Side-chain replacements in an antibody Fv against a DUF1659 protein

The target is a DUF1659 domain-containing protein from Phascolarctobacterium: MAAAKTVLSQTMSINVEDGFDGEGTAQTKAHTYSGIKKDAGADELVKAGTALGSLMENEVVNIVVTEKAEVAEGE

The starting Fv, with VH and VL each numbered sequentially, is: VH: QVQLVQSGAEVKKPGASVKVSCKASGYTSNILSINWVRQAPGQGLEWIGWIDLYVDIAKYNEKFKGRVTMTRDTSISTAYMELSRLRSDDTAVYYCATRLYIGGRLHFYWGQGTLVTVSS VL: DIQMTQSPSSLSASVGDRVTITCKASQNTNRYVAWFQQKPGKAPKALIYSVSILHSGVPSRFSGSGSGTDFTLTISSLQPEDFATYYCQQHKNKRWTFGQGTKLEIK

Predicted complex (target, then binder):
Amino acid sequence: MAAAKTVLSQTMSINVEDGFDGEGTAQTKAHTYSGIKKDAGADELVKAGTALGSLMENEVVNIVVTEKAEVAEGE
Amino acid sequence: QVQLVQSGAEVKKPGASVKVSCKASGYTSNILSINWVRQAPGQGLEWIGWIDLYVDIAKYNEKFKGRVTMTRDTSISTAYMELSRLRSDDTAVYYCATRLYIGGRLHFYWGQGTLVTVSS
Amino acid sequence: DIQMTQSPSSLSASVGDRVTITCKASQNTNRYVAWFQQKPGKAPKALIYSVSILHSGVPSRFSGSGSGTDFTLTISSLQPEDFATYYCQQHKNKRWTFGQGTKLEIK
Repeated sequence: MAAAKTVLSQTMSINVEDGFDGEGTAQTKAHTYSGIKKDAGADELVKAGTALGSLMENEVVNIVVTEKAEVAEGE
Repeated sequence: QVQLVQSGAEVKKPGASVKVSCKASGYTSNILSINWVRQAPGQGLEWIGWIDLYVDIAKYNEKFKGRVTMTRDTSISTAYMELSRLRSDDTAVYYCATRLYIGGRLHFYWGQGTLVTVSS
Repeated sequence: DIQMTQSPSSLSASVGDRVTITCKASQNTNRYVAWFQQKPGKAPKALIYSVSILHSGVPSRFSGSGSGTDFTLTISSLQPEDFATYYCQQHKNKRWTFGQGTKLEIK
């Protein structure tokens, strides 16, 4: 019997520039959006994140999605 | 490894329009937007504007607003800049450029440039 | 828009010389300042970002500094490959402005 993964929630963080550390690595400030559609694919997430990021004053460093899922035996 | 490749040189008459393309390759998933910059012969760099690669949102330098239109086709990872009502002082090399983060560090990538010559 | 006023417009120097190029912003840039090198017929190449952070692969003879609205690019010991045009650039609020450029020529 194969294990199954069930997505419970997705959260999207748009990380924008907030300075640099002494080694030149970007520091970020997150703009976080919860309640993202559980089955949203990467293309949809990039489009949404980019659209929101385009309205922000600071440049987007990356868009990070956190997925919370339950793993259980079954189908 | 990110590479921006632009369309070839153009010769135009005053009053015409030109459309320059910029195709991205390599780690294109990290490229969120494209900036356009021009350089007249013997002159400095002048920012024209930028466009988001995934949605139809752009910002323009006010100098060019009303004459410039930026578009994109995400299916081929290509941005476009169209400049209308050309005049002789629009003769320049037109660059596309992007800034993106790799490992948290900022990188700039530039296309090779496209010479647009406007002559009567 | 933030104006970047770069000086000098041209500079003659010899291999081994130390040179400085300055840039003044018309208002606060939040340290979103970069420096570019451009050789004839080529696209600009980034040297420095965030005022003072060297891009990977850029020789350590290049350095940047600045406080307030005043920014400086320094080349500590010129090499033959450093003769080029240099531009400062600000990119606050996703809008770019370049200095007028400094042409660095061999004496």

All structures and outcomes here are computed, not measured in an assay.

In silico, VH S33→K, in CDR-H1, improves affinity over the starting design. The serine has no lasting contact with the target, whereas the longer, positively charged lysine forms a salt bridge with target E59, in an acidic loop. Its neighbours adjust too: VH N30 meets target V46, and VH I31 settles against target V60 and I63 as VH L32 leaves V60. The new charge pair is the likeliest source of the gain, and this design becomes the incumbent.

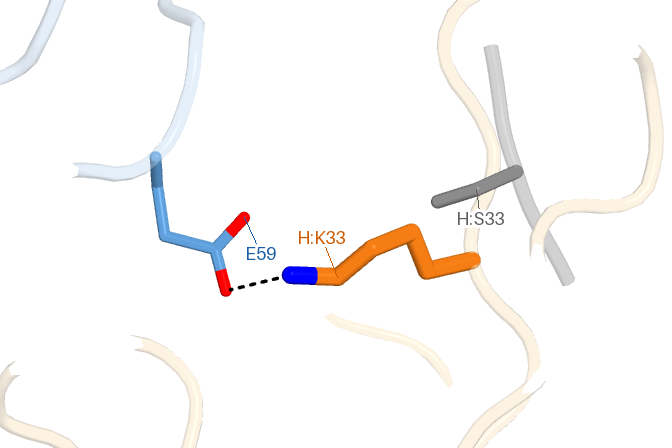
VH S33→K beside target E59, with the old side chain gray, the new one orange and the target blue. The close-ups each come from a single predicted structure, whose polar contacts are dashed; only those that persist from model to model count as bonds in the text.

With VL H55→Q, in CDR-L2, the binder is predicted to perform like the incumbent. Neither histidine nor glutamine engages the target consistently, so there is presumably little to gain or lose. The histidine stays.

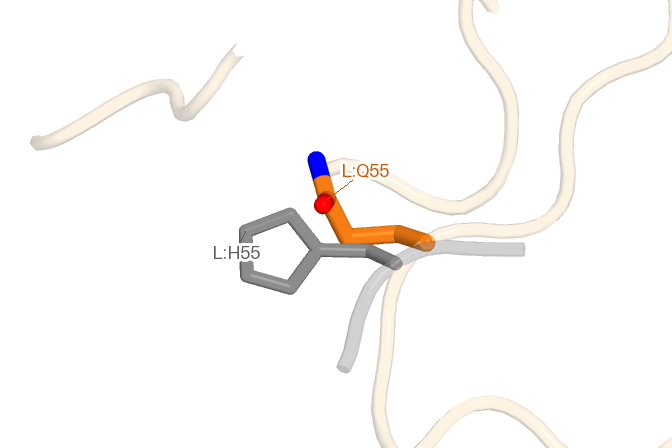
VL H55→Q, with no target residue near enough to draw.

For VL N93→E, in CDR-L3, the computed verdict is neutral. The asparagine rests against target E57, and glutamate puts a second negative charge beside it. Elsewhere, VH L106 and VL Y32 come away from target F20, and VL Y49 loses its packing against target G24. The contacts do not explain why this costs nothing apparent. The replacement is not kept.

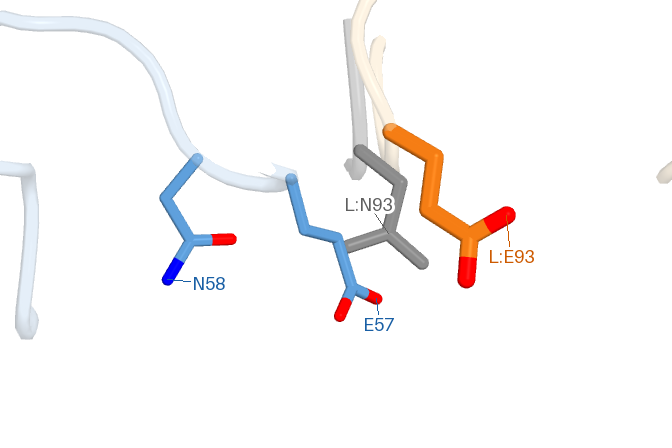
VL N93→E with target E57 and N58.

If we introduce VH V55→I in CDR-H2, predicted binding holds steady. Valine and isoleucine both lie against T50 and A51 on the target's helix. The extra carbon finds no new partner, and VL K94 loses a hydrogen bond to the backbone of target S54. Valine seems sufficient for this patch and is retained.

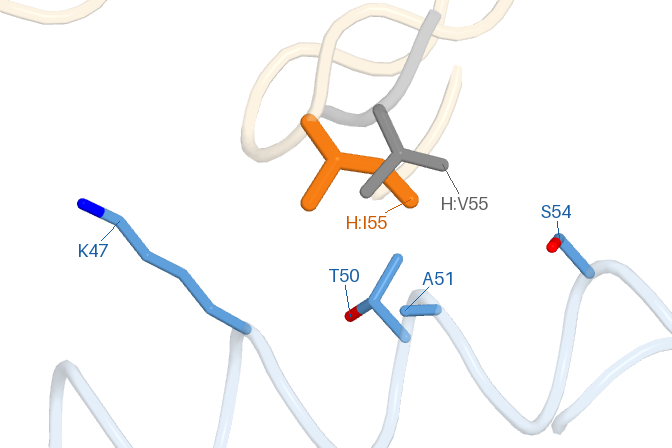
VH V55→I with target K47, T50, A51 and S54.

A framework replacement, VL Y49→W, weakens modelled binding. Tyrosine covers target F20 and G24 and hydrogen-bonds to the G24 backbone. Tryptophan keeps the packing but not the bond, while VH R99 gains contact with target E59. The missing bond need not be the cause, since the larger indole may simply fit poorly against this part of the target. The incumbent stands.

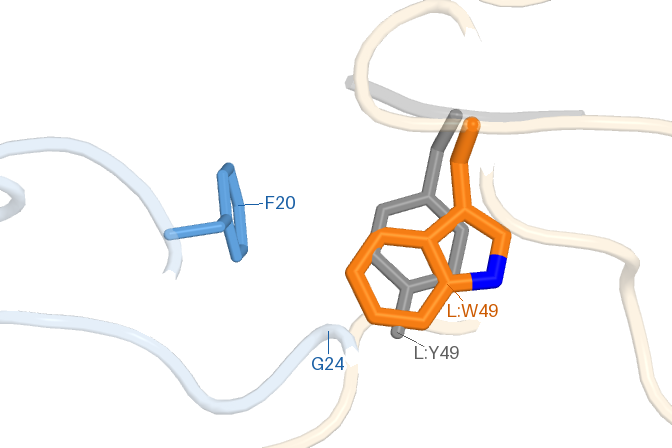
VL Y49→W with target F20 and G24.

The computed affinity of VH G104→L, in CDR-H3, is better than the incumbent's. Glycine makes a main-chain hydrogen bond with the backbone of target A26; leucine preserves it and lays a side chain against target T25. Along the target's helix, VH V55 shifts from A51 to K47 and VH I57 picks up A51 and S54, while VH L106 and VL Y32 leave target F20. Adding nonpolar contact beside an intact backbone pairing plausibly helps, though the rearrangement may contribute. VH L104 joins VH K33 in the new incumbent.

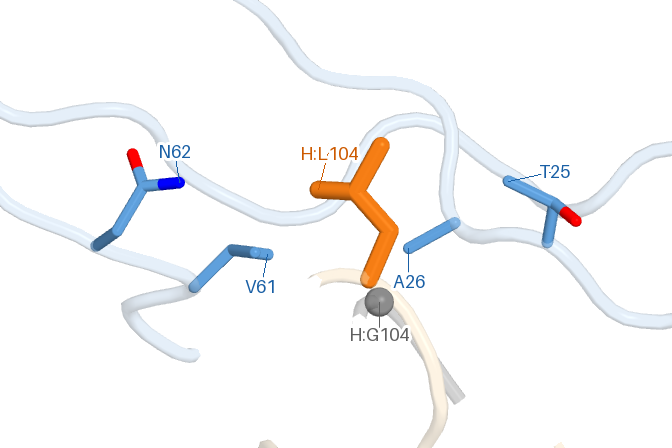
VH G104→L with target T25, A26, V61 and N62.

The design carrying VH L53→I, in CDR-H2, is expected to match this new incumbent. Neither isomer has a stable contact with the target. VH I31 gains target N62 and VH Y101 slips off target F20, without evident net effect, so leucine remains.

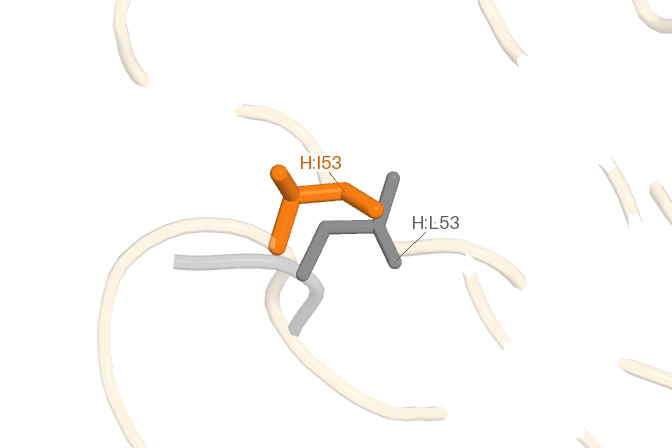
VH L53→I, with no target residue within drawing distance.

Next door, VH Y54→F draws a neutral prediction. Tyrosine leans on V46 of the target's helix, whereas phenylalanine, lacking only the hydroxyl, holds no steady contact. VH I31 again reaches target N62. The V46 contact appears to be worth little, and the incumbent keeps its tyrosine.

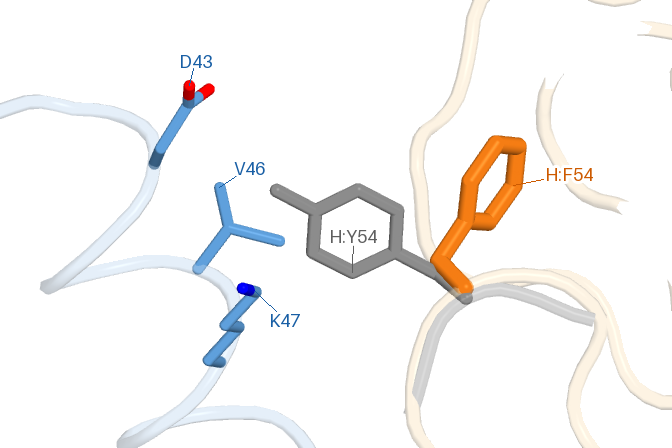
VH Y54→F with target D43, V46 and K47.

If we return to the framework with VL Y49→L, modelled binding is about the same. Leucine gives up both the packing against target F20 and the hydrogen bond to the target G24 backbone. VH R99 also leaves target E59, and VL K94 loses its backbone bonds to target G53 and N58. The tyrosine's contacts therefore look dispensable, which points to bulk as the trouble with tryptophan. Leucine is not adopted.

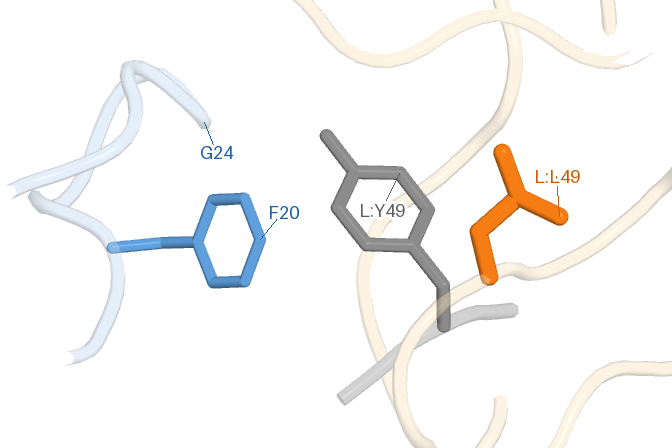
VL Y49→L with target F20 and G24.

An acid-to-amide replacement in CDR-H2, VH D52→N, leaves predicted binding as it is. Aspartate only grazes target T50, while asparagine, which can donate hydrogen bonds, makes them to the T50 backbone and to target S54. These may do little more than replace bonds to water. The design is not carried forward.

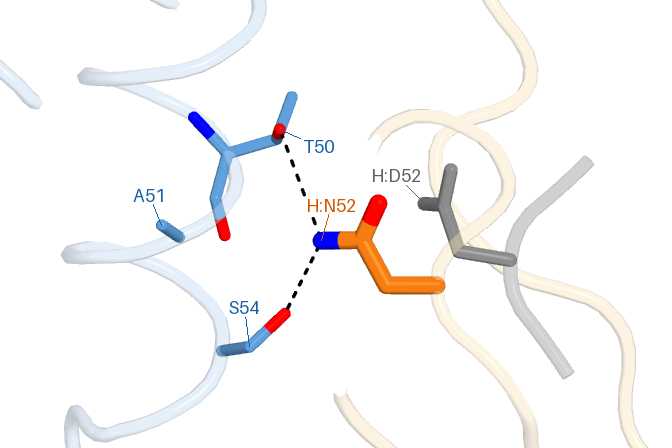
VH D52→N with target T50, A51 and S54.

In silico, affinity declines from the incumbent's with VH Y101→E, in CDR-H3. The tyrosine sits among target E17, F20, A26 and V61 and hydrogen-bonds to E17. Glutamate still touches A26 and V61, but loses the rest and brings its negative charge close to E17. Among the shifts around it, VH L106 meets target F20 and VH R99 leaves target E59. Loss of the ring and charge repulsion probably both matter, though this design cannot separate them. Tyrosine is retained.

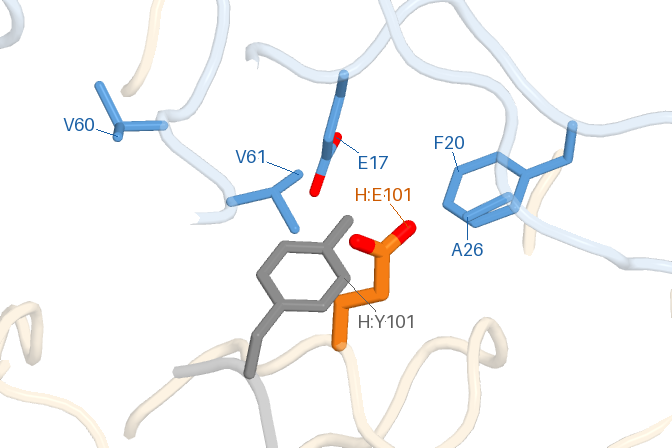
VH Y101→E with target E17, F20, A26, V60 and V61.

With VH R105→H, further along CDR-H3, the modelled binder performs much like the incumbent. Arginine hydrogen-bonds to the backbone of target E23 and G24 and lies across G24. The shorter histidine instead touches and hydrogen-bonds to target T25. One polar attachment seems to stand in for another, and arginine stays.

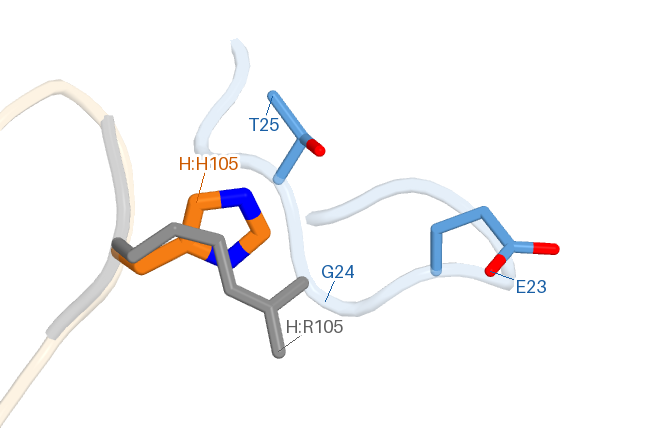
VH R105→H with target E23, G24 and T25.

For VL Y32→G, in CDR-L1, the predicted result is a tie. Removing the side chain ends its packing against target N58 and E59 and its bond to the E59 backbone; VL H91, VL K94 and VH R99 also lose contacts with that loop. Meanwhile VH I31, VH L106 and VL I53 gain target N62, F20 and G24, respectively. Either these compensate or the ring contributes less than it appears to. The incumbent is unchanged.

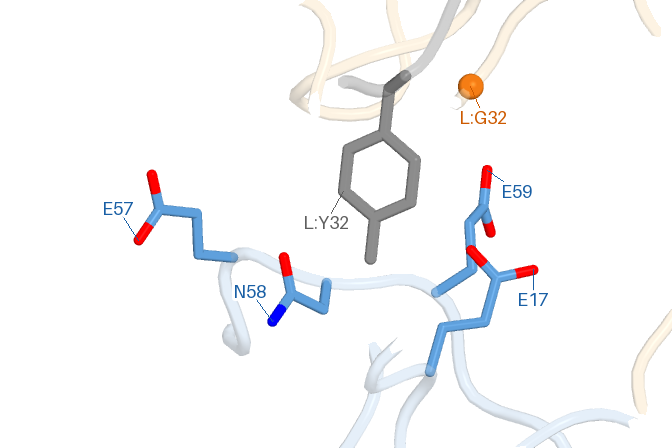
VL Y32→G with target E17, E57, N58 and E59.

If we make VH R105→K, we see steady binding in the prediction. Lysine keeps the positive charge and the bond to the target E23 backbone, and trades the contacts with target G24 for packing and a hydrogen bond at target T25. As with histidine, this stretch seems to accept several polar arrangements. The replacement is not kept.

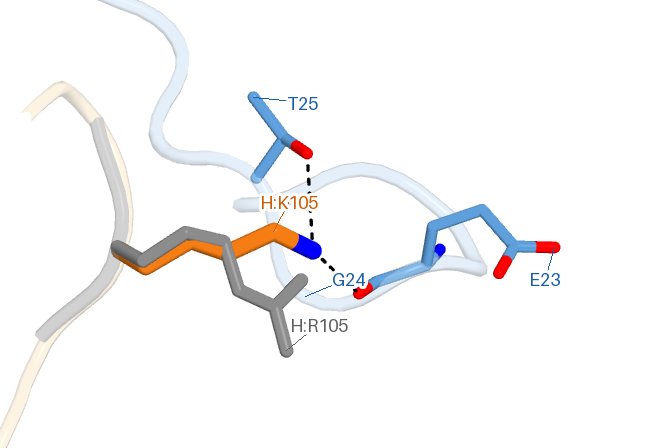
VH R105→K with target E23, G24 and T25.

A CDR-L3 replacement, VL K94→V, loosens predicted binding. Lysine hydrogen-bonds to the backbone of target G53, M56 and N58, where the helix runs out into a loop and carbonyl oxygens suit an ammonium group. Valine retains the packing against target E59, but its short, nonpolar side chain cannot make those bonds. VH I57 also comes off target A51 and S54, and new contacts from VH L106 and VL Y32 to target F20 do not make up the difference. The lysine probably anchors this end of the helix, and it stays.

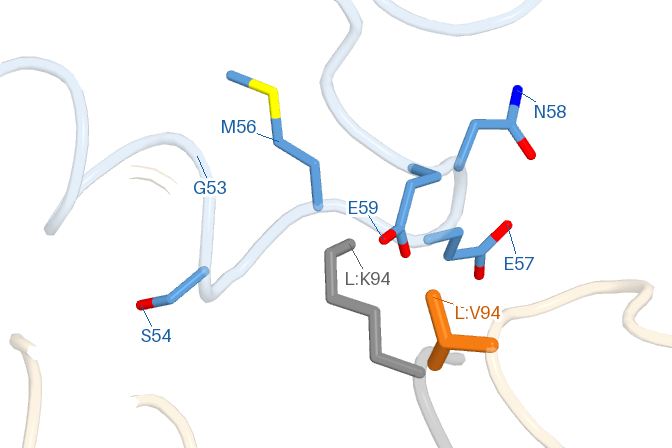
VL K94→V with target G53, S54, M56, E57, N58 and E59.

The computed affinity of VL N93→D is on par with the incumbent's. Here the asparagine only brushes target E57, and aspartate sets a like charge near it. VL Y32 trades contacts at target N58 and E59 for a hydrogen bond to target E17, among other shifts. Both acids are thus tolerated, perhaps because water screens the charge at the rim of the interface. Asparagine is retained.

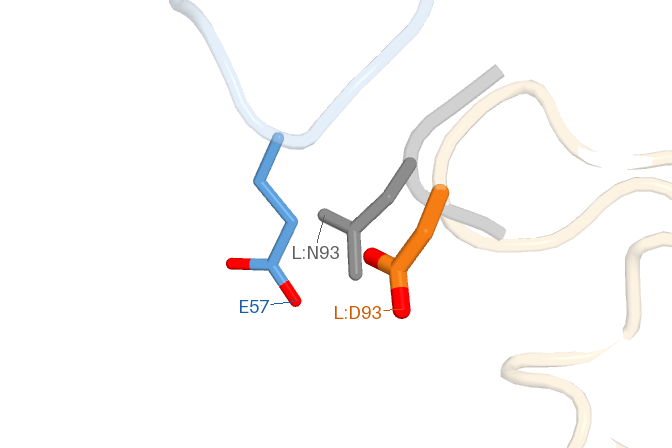
VL N93→D with target E57.

With VH Y54→I, in CDR-H2, the binder is expected to do about as well as the incumbent. Contact moves along the target's helix from V46 to K47. Together with the phenylalanine result, this suggests a position with little preference among these hydrophobic shapes. The replacement is not adopted.

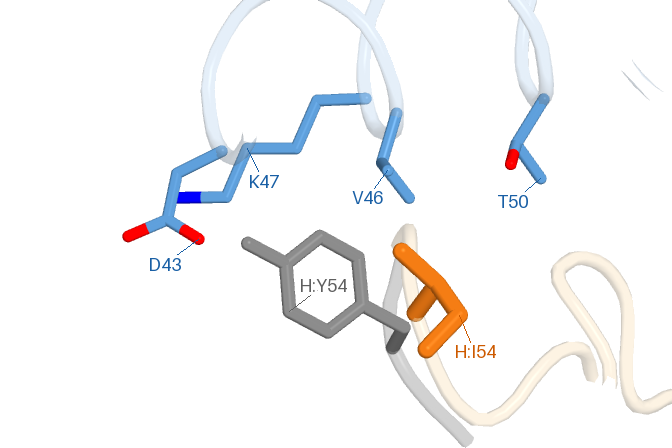
VH Y54→I with target D43, V46, K47 and T50.

The best design overall is VH S33→K + VH G104→L. It is predicted to bind far better than the starting Fv, although confidence in its modelled interface is only moderate. Its sequence is: VH: QVQLVQSGAEVKKPGASVKVSCKASGYTSNILKINWVRQAPGQGLEWIGWIDLYVDIAKYNEKFKGRVTMTRDTSISTAYMELSRLRSDDTAVYYCATRLYIGLRLHFYWGQGTLVTVSS VL: DIQMTQSPSSLSASVGDRVTITCKASQNTNRYVAWFQQKPGKAPKALIYSVSILHSGVPSRFSGSGSGTDFTLTISSLQPEDFATYYCQQHKNKRWTFGQGTKLEIK

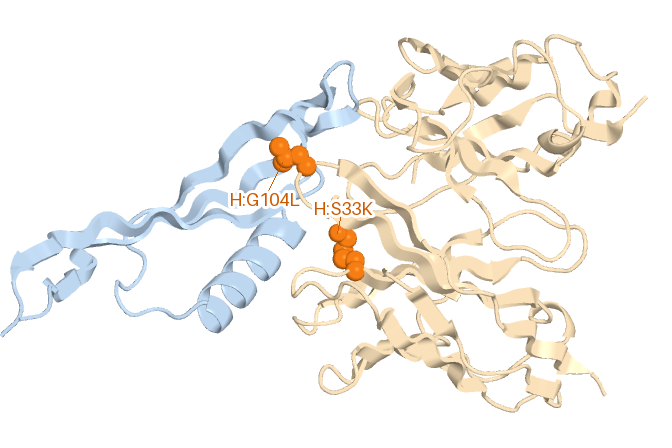
The whole final complex, with the target pale blue, the binder pale orange, and VH K33 and VH L104 as orange spheres.

The predictions favor a binder that meets this target's acidic residues and exposed backbone with long, positive side chains. VH K33 pairs with target E59, VH R99 pairs with target E17 (though it is never varied), and VL K94 bonds to the backbone at the end of the target's helix. In CDR-H3 they favor a tyrosine at VH 101, among target E17, F20, A26 and V61, and a leucine at VH 104 that covers target T25 while keeping the backbone bond to A26.

There is more latitude at VH 52 to 55, VH 105, VL 32, VL 55 and VL 93, where the replacements tried make little predicted difference, even when they add hydrogen bonds. What the predictions disfavor is an acid in place of the ring at VH 101, a short hydrophobic side chain at VL 94, and something as bulky as tryptophan at VL 49.